# Side-chain changes in a minibinder against a bacterial sugar epimerase

Target, a bacterial dTDP-4-dehydrorhamnose 3,5-epimerase family protein: MSELKVRPTSIDGLFEVSLVVNRDSRGSFREVYQAEKFAALGLPDLGPVQWNVAEIEDRGTLRGFHAEPWDKFVHMIAGEAFCAIVDLRPESSTFKVVESFTMTTENAIFVSRGLGNSYQVTSDGGVYGYLVNQHWSPDAKYTMVSYADPELAVPWPIDPVDSIISEKDQNHPLLSEVFPS

Starting design, a 69-residue minibinder: GEEMSEEEREKKMKKLKKALRDAINLFNQLINLLRRAKASGGNTEQIIDLIIRTAEKIPRVLEEMKALQ

Structure prediction before any mutation:
Amino acid sequence: MSELKVRPTSIDGLFEVSLVVNRDSRGSFREVYQAEKFAALGLPDLGPVQWNVAEIEDRGTLRGFHAEPWDKFVHMIAGEAFCAIVDLRPESSTFKVVESFTMTTENAIFVSRGLGNSYQVTSDGGVYGYLVNQHWSPDAKYTMVSYADPELAVPWPIDPVDSIISEKDQNHPLLSEVFPS
Amino acid sequence: GEEMSEEEREKKMKKLKKALRDAINLFNQLINLLRRAKASGGNTEQIIDLIIRTAEKIPRVLEEMKALQ
């Protein structure tokens, strides 16, 4: 039987949640987000106001890095993905550190504002979900960084040559462009 | 080997043409990324490695297209 766990990572404000999945002959059930139980285990209170869902058709679809001025709770509704999170907060002791996760329907991650978020779908399609605690706004300050930034050296499980990457995501700046010395 | 229907051949050719366009587009974007890395004094090694692998994919796709004709 799976056990509900909240694991802090090396990056402050980044947590992995191991979900309880109950299975029987009818299928499965899980509480993807349950504020009281997660808070009791040390997860920051998200206070979600919006749930976004992306349906991805193709293995190797890669998006990121996107850092927003709100917190996110990221989960797979279906399928599997590799998620890389980078600390893009210049005053942080872990600035530019990357943590990675194998995401399935059995875990989730809490991603604090200012952390760069990315994923690559490793199953044959998938459904990627995330809760946020602030609505999207054109006036918000967003930070984007290239998936191919050599300083981050993300170990994408599927070679970017064989990945599906939007033109927008291919044009994100390098770390040296966002944070010039 | 086994005979392929005209419909199967056309479907596979359409996929190969898309793969070729995607590889060429990625190659061009990686060249742009390399230019920006050089301009900002960044590390270029991994970007060059990606460019090489993308460039190597293009002839392989072209050979598959030739074999299908």
């Amino acid at each position: 039987m799976s056990e509900l766990k909240v694991r802090p990572t090396s990056i402050d404000g980044l947590f992995e949640v191991s979900l309880v999945v109950n299975r029987d002959s009818r299928g499965s059930f899980r509480e993807v987000y349950q504020a009281e139980k997660f808070a009791a285990l040390g997860l920051p209170d998200l206070g979600p106001v919006q749930w976004n869902v992306a349906e991805i058709e193709d293995r190797g679809t890669l998006r990121g890095f996107h850092a927003e001025p709100w917190d996110k709770f990221v989960h797979m509704i279906a399928g599997e993905a590799f998620c890389a999170i980078v600390d893009l907060r210049p005053e942080s002791s872990t600035f530019k550190v990357v943590e990675s996760f194998t995401m399935t329907t059995e875990n989730a991650i809490f991603v604090s504002r200012g952390l760069g978020n990315s994923y690559q779908v490793t199953s044959d399609g998938g459904v990627y979900g995330y809760l946020v605690n602030q609505h999207w706004s054109p006036d918000a300050k967003y930070t984007m960084v290239s998936y191919a930034d050599p300083e981050l050296a993300v170990p994408w499980p599927i070679d970017p040559v064989d990945s599906i990457i939007s033109e927008k995501d291919q044009n994100h700046p390098l770390l040296s462009e966002v944070f010039p010395s | 080997g086994e005979e392929m229907s005209e419909e199967e051949r056309e479907k596979k050719m359409k996929k190969l043409k898309k793969a070729l366009r995607d590889a060429i587009n990625l190659f061009n974007q990686l060249i742009n990324l390399l230019r920006r890395a050089k301009a900002s004094g960044g590390n270029t090694e991994q970007i060059i490695d990606l460019i090489i692998r993308t460039a190597e994919k293009i002839p392989r796709v072209l050979e598959e297209m030739k074999a299908l004709q």

The site lies near the C-terminal end of the target sequence. It includes loop residues around Pro150, from Asp159 to Asp162 and from His172 to Leu174, together with the helical residues Glu167, Gln170, Asn171, Ser176 and Glu177. The binder faces it with two helices and their connecting loop. All structures and binding effects here come from computational models, and none is measured.

Each variant is built on, and compared with, the best design so far. Changes are always in the binder.

## Arg36His and Lys57Val

The expectation is that Arg36His with Lys57Val greatly weakens binding. In the starting design, Arg36 on helix 1 forms a salt bridge with target Glu177 and a hydrogen bond to the His172 backbone. Lys57 on helix 2 pairs with target Asp162, lies against Val161 and hydrogen bonds to its backbone. The variant has no reliable placement on the target. Both replacements give up length and positive charge beside an acidic residue, but their effects cannot be separated here.

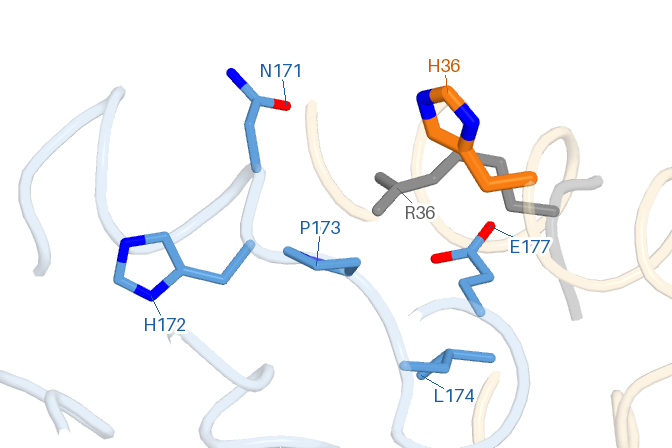
Arg36His near target His172 and Glu177, with the old side chain in gray, the new one in orange and target residues in blue. In every panel, a dashed line is a polar contact in that particular model; the description keeps to bonds found in a majority of the models.

## Asn25Ser and Glu63Ala

Introduced into the best design so far, Asn25Ser and Glu63Ala leave predicted binding about the same. Position 25 on helix 1 only grazes target Gln170, whether it holds asparagine or serine. Position 63 on helix 2 makes no lasting contact in either form. These peripheral side chains seem to have little to lose, and the pair is not kept.

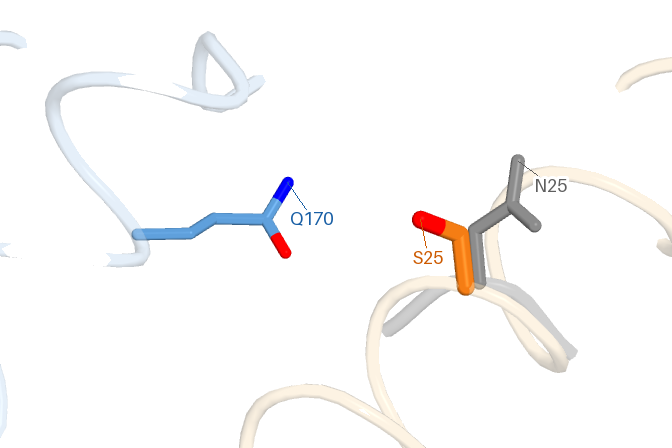
Asn25Ser beside target Gln170.

## Asn25Ser

For Asn25Ser alone, computed binding is essentially unaltered. The smaller polar side chain again just brushes target Gln170. This suggests that the preceding result does not conceal a gain and a loss that cancel. The starting design remains the reference.

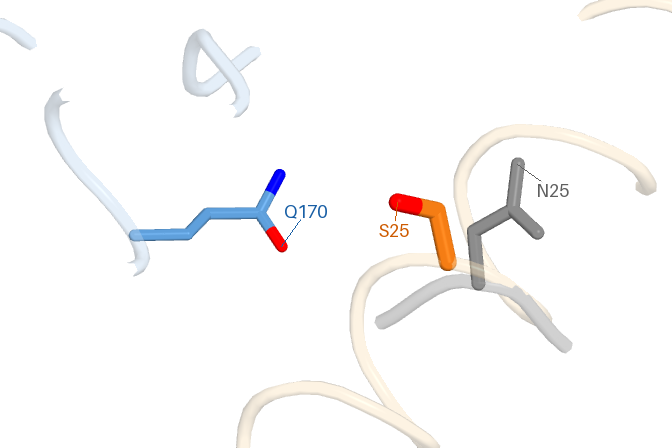
The single Asn25Ser change, shown with target Gln170.

## Leu26Val and Arg53Leu

According to the model, Leu26Val with Arg53Leu probably lowers affinity sharply. Leu26 on helix 1 originally rests against target Val161, and Arg53 on helix 2 forms a salt bridge with target Asp159. No dependable complex emerges for the variant. Valine has less reach and suits a helix less well, while leucine offers no charge to the aspartate. Either could account for the loss.

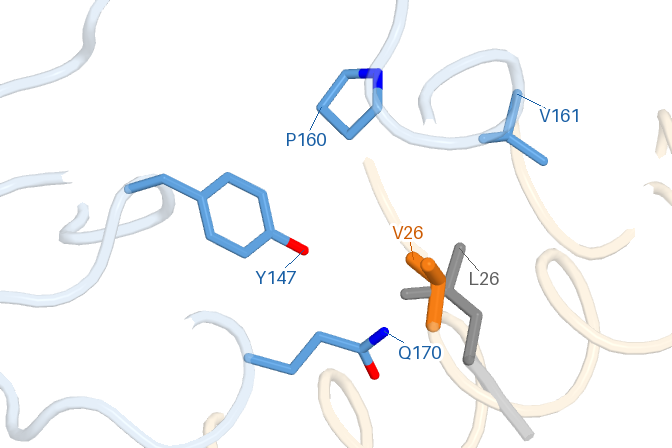
Leu26Val with target Tyr147, Pro160, Val161 and Gln170.

## Asn25Ser and Ala37Tyr

Asn25Ser with Ala37Tyr is expected to weaken binding severely. Before the change, Ala37 on helix 1 makes only glancing contact with target Leu174; afterwards the binder's position is uncertain. Because Asn25Ser is neutral alone, the tyrosine is the likely cause. A light contact need not mean spare room, and the space over Leu174 may be too shallow for an aromatic ring.

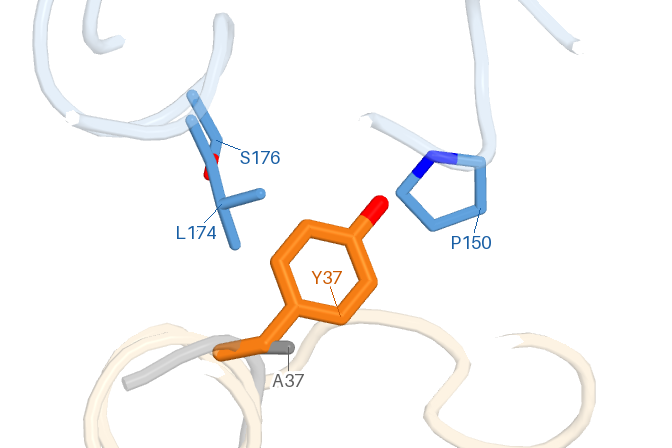
Ala37Tyr with target Pro150, Leu174 and Ser176.

## Asn43Met

Placed in the best design so far, Asn43Met strongly impairs predicted binding. Asn43 sits in the binder's loop, against target Pro150, and with methionine the model settles on no convincing arrangement. A nonpolar side chain might seem a good partner for proline, so this contact does not explain the result. Asparagine often stabilizes turns and helix starts, and it may help shape the loop here.

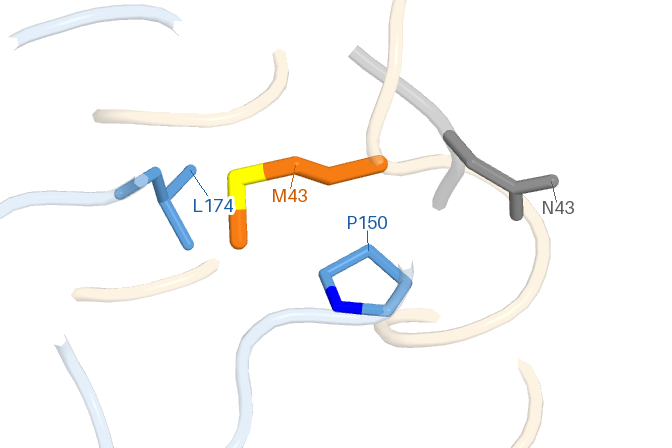
Asn43Met near target Pro150 and Leu174, with the variant laid onto the earlier design's pose.

## Arg36Ala and Leu50Val

The calculation for Arg36Ala with Leu50Val gives much weaker binding. Alanine cannot reproduce the arginine's bonds to target Glu177 and His172. Leu50 on helix 2 originally covers target Pro160, which the shorter, branched valine may struggle to reach. The variant has no trustworthy bound structure, and this pair alone does not show which change matters more.

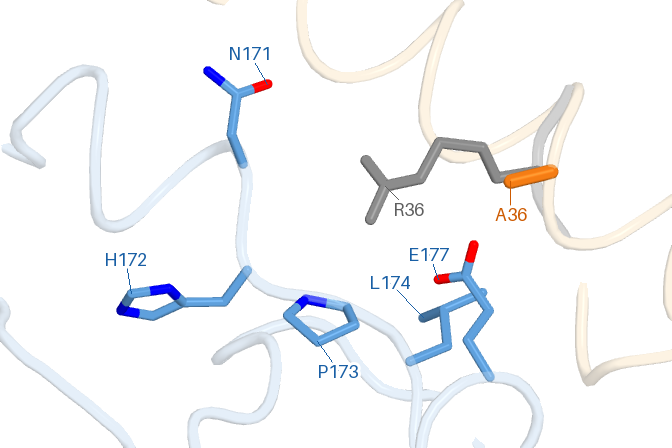
Arg36Ala near target His172 and Glu177, superimposed on the earlier design's pose.

## Gln46Lys

In the model, Gln46Lys probably has little effect on affinity. Both glutamine and lysine at this helix 2 position lean on target Pro150. Their methylene groups can presumably cover the proline ring equally well, and the added charge finds no partner. The change is not retained.

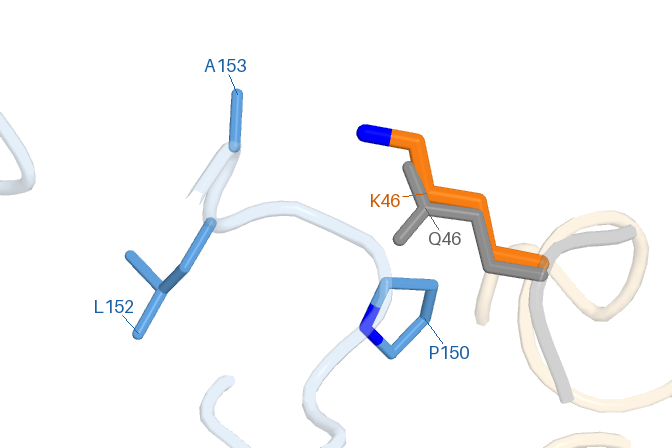
Gln46Lys with target Pro150, Leu152 and Ala153.

## Asn25Asp and Leu33Tyr

The prediction is that Asn25Asp with Leu33Tyr leaves binding roughly unchanged. Asp25, like the asparagine, scarcely meets target Gln170. Leu33 on helix 1 contacts target Leu174; tyrosine keeps that contact, extends to Ser146, Ala148 and Gln170, and hydrogen bonds to Ser146 and the backbones of Gln170 and His172.

Meanwhile, binder Arg36 loses its hydrogen bond to the His172 backbone. That loss, the cost of burying polar groups or the new charge near acidic target residues may offset the additions. A richer set of contacts brings no predicted advantage, and neither change is kept.

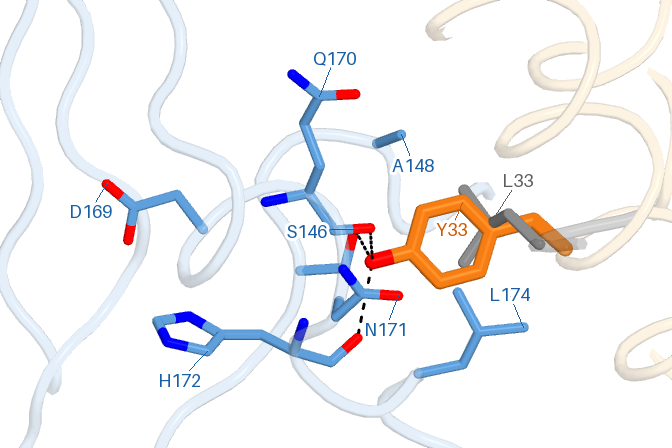
Leu33Tyr among target Ser146, Ala148, Gln170, His172 and Leu174.

## Arg36Asn and Ala37Arg

Applied to the best design so far, Arg36Asn and Ala37Arg greatly impair modelled binding. The pair removes the charge facing target Glu177 and puts an arginine one position along helix 1, where alanine skims target Leu174. No credible binding geometry results. Crowding at position 37 would agree with the tyrosine variant, although Asn36 may also contribute.

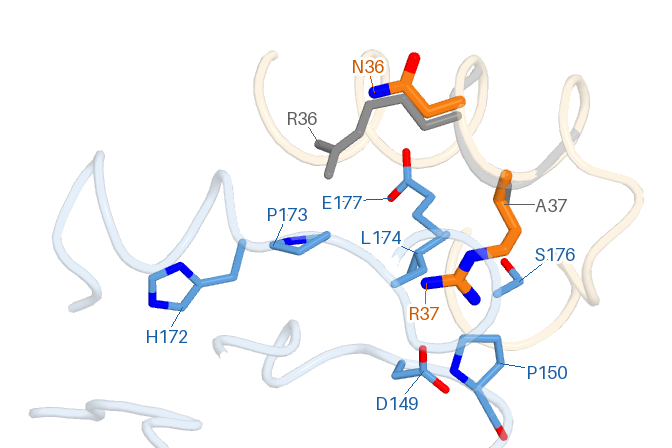
Arg36Asn and Ala37Arg near target His172, Leu174 and Glu177, overlaid on the earlier design's pose.

## Arg36Glu and Asn43Leu

Computed binding for Arg36Glu with Asn43Leu is far weaker. Glutamate puts a negative charge where arginine paired with target Glu177, and leucine replaces the loop asparagine beside target Pro150. The binder can no longer be placed with confidence. Charge repulsion is plausible, but so is the loop disturbance suspected with methionine.

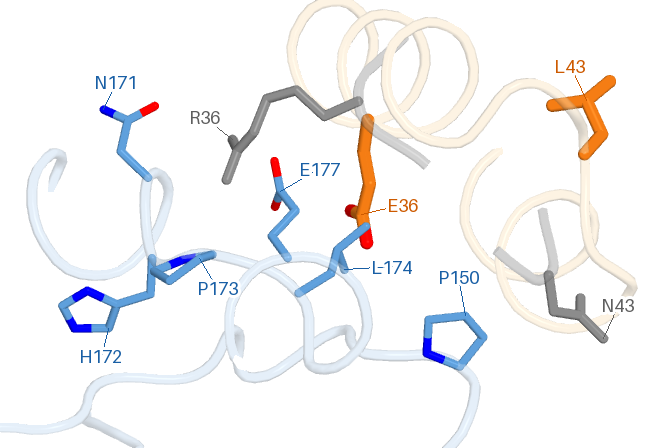
Arg36Glu and Asn43Leu near target Glu177 and Pro150, with the variant set onto the earlier design's pose.

## Asn43Ala and Gln46Ala

The model indicates that Asn43Ala with Gln46Ala probably lowers affinity by a wide margin. Both original side chains lie against target Pro150, and trimming them to methyl groups leaves no well-defined complex. The proline may lose too much cover, or the binder's loop may again miss its asparagine. Neither alanine is tested alone.

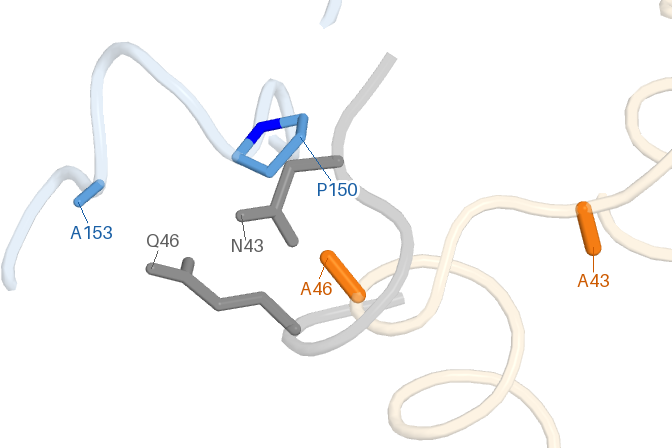
Asn43Ala and Gln46Ala with target Pro150 and Ala153.

## Arg36Ala

On its own, Arg36Ala is expected to leave binding about the same. Alanine still touches target Glu177, but the salt bridge and the hydrogen bond to the His172 backbone are gone. These bonds apparently add little net benefit, perhaps because water competes for the same groups.

This points to Leu50Val, alone or in combination, as the source of the earlier loss with Arg36Ala. It also cautions against blaming the other position 36 variants simply on the missing arginine. Arg36 stays in the design.

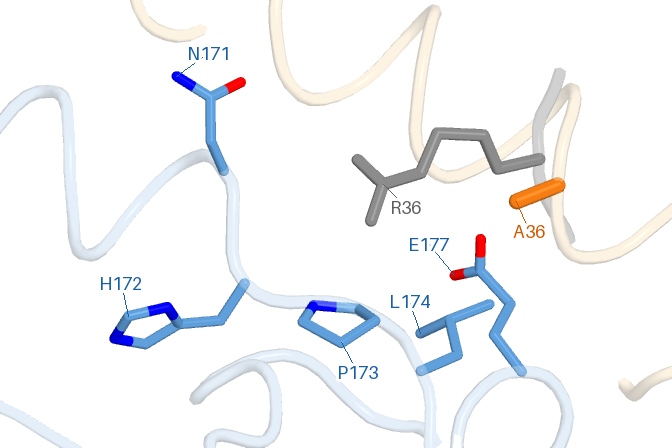
The single Arg36Ala change with target His172, Pro173, Leu174 and Glu177.

## Lys57Tyr

Substituted into the best design so far, Lys57Tyr severely impairs predicted binding. Lysine lays its aliphatic stem on target Val161 while its amino group reaches the Val161 backbone and Asp162. With tyrosine, the model finds no reliable fit. A neutral, rigid ring probably cannot fill both roles, a reading that also fits the earlier variant containing Lys57Val.

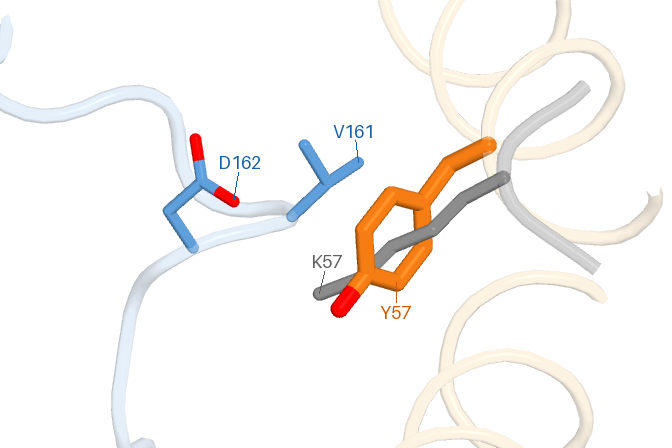
Lys57Tyr beside target Val161 and Asp162.

## Leu50Lys

The computed effect of Leu50Lys is much weaker binding. Leucine's contact with target Pro160 gives way to an unresolved interface. Although target Asp159 is nearby, lysine would bring a charge into a nonpolar contact. Taken with the valine variant, this suggests that position 50 needs both the hydrophobicity and the shape of leucine.

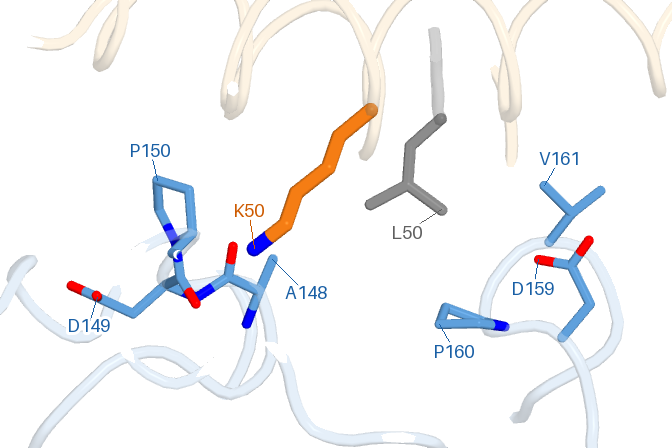
Leu50Lys near target Pro150, Asp159, Pro160 and Val161, laid onto the earlier design's pose.

## Gln29Asn

By the model's estimate, Gln29Asn probably raises affinity substantially. Gln29 on helix 1 merely lies against target Gln170. Asparagine, one methylene shorter, keeps that contact and hydrogen bonds to both Glu167 and Gln170. Nearby, binder Asn25 gains a hydrogen bond to Glu167, and binder Leu26 now reaches Gln170.

The shorter side chain appears to position its amide better and let helix 1 settle against this polar patch. The variant becomes the best design so far.

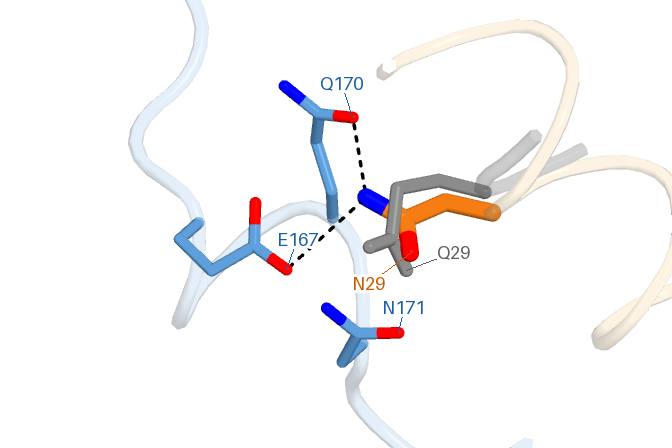
Gln29Asn with target Glu167, Gln170 and Asn171.

## Asn25Ser and Gly42Ala

Added to the Asn29 design, Asn25Ser and Gly42Ala are expected to strengthen binding. Ser25 gives up the hydrogen bond to target Glu167 and only brushes Glu167 and Gln170. In the loop, where Gly42 has no persistent contact, alanine lightly touches target Pro150, Leu174 and Ser176. Elsewhere in the binder, Asn29 gains a hydrogen bond to target Asn171, Ser40 nestles against target Ser176, and Ile47 loses contact with target Pro150.

The new methyl group may fill a small gap or stiffen the loop. However, Asn25Ser is neutral only as tested in the starting design, and its surroundings now differ, so the gain belongs to the pair. Both changes are kept.

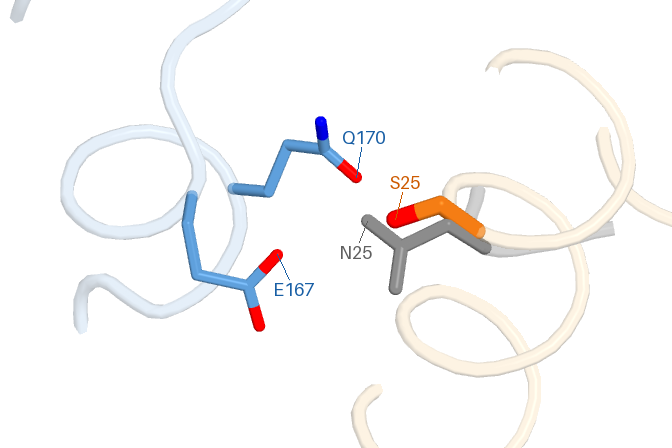
Asn25Ser with target Glu167 and Gln170.

## The resulting design

The best design overall carries Asn25Ser, Gln29Asn and Gly42Ala: GEEMSEEEREKKMKKLKKALRDAISLFNNLINLLRRAKASGANTEQIIDLIIRTAEKIPRVLEEMKALQ

Its interface is modelled with confidence, and its predicted binding is far stronger than that of the starting design. In this complex, binder Gln46 also hydrogen bonds to the backbone of target Pro150.

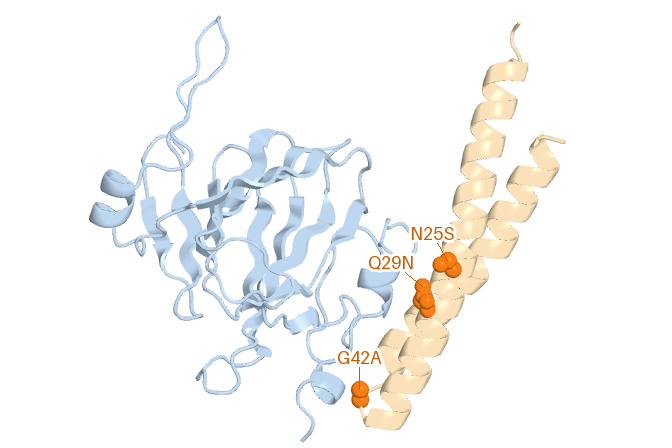
The whole final complex, with the target in pale blue, the binder in pale orange and side chains that differ from the start as orange spheres.

## What the target wants from a binder

The predictions favor a short amide at binder position 29, where asparagine bonds with target Glu167, Gln170 and Asn171. They also favor leucine at 50 over target Pro160, lysine at 57 against target Val161 and Asp162, and asparagine at 43 beside target Pro150. Binder Leu26 and Arg53, facing Val161 and Asp159, are best retained, though the evidence covers them only as a pair.

Other binder positions appear more permissive. Position 33 accommodates leucine or tyrosine over target Leu174, position 46 takes glutamine or lysine, and position 36 accepts alanine despite losing its salt bridge. Serine at 25 and alanine at 42 are favored together in the presence of Asn29.

The predictions argue against bulk at position 37, nonpolar replacements at 43, a charged or shortened side chain at 50, and loss of the flexible positive side chain at 57.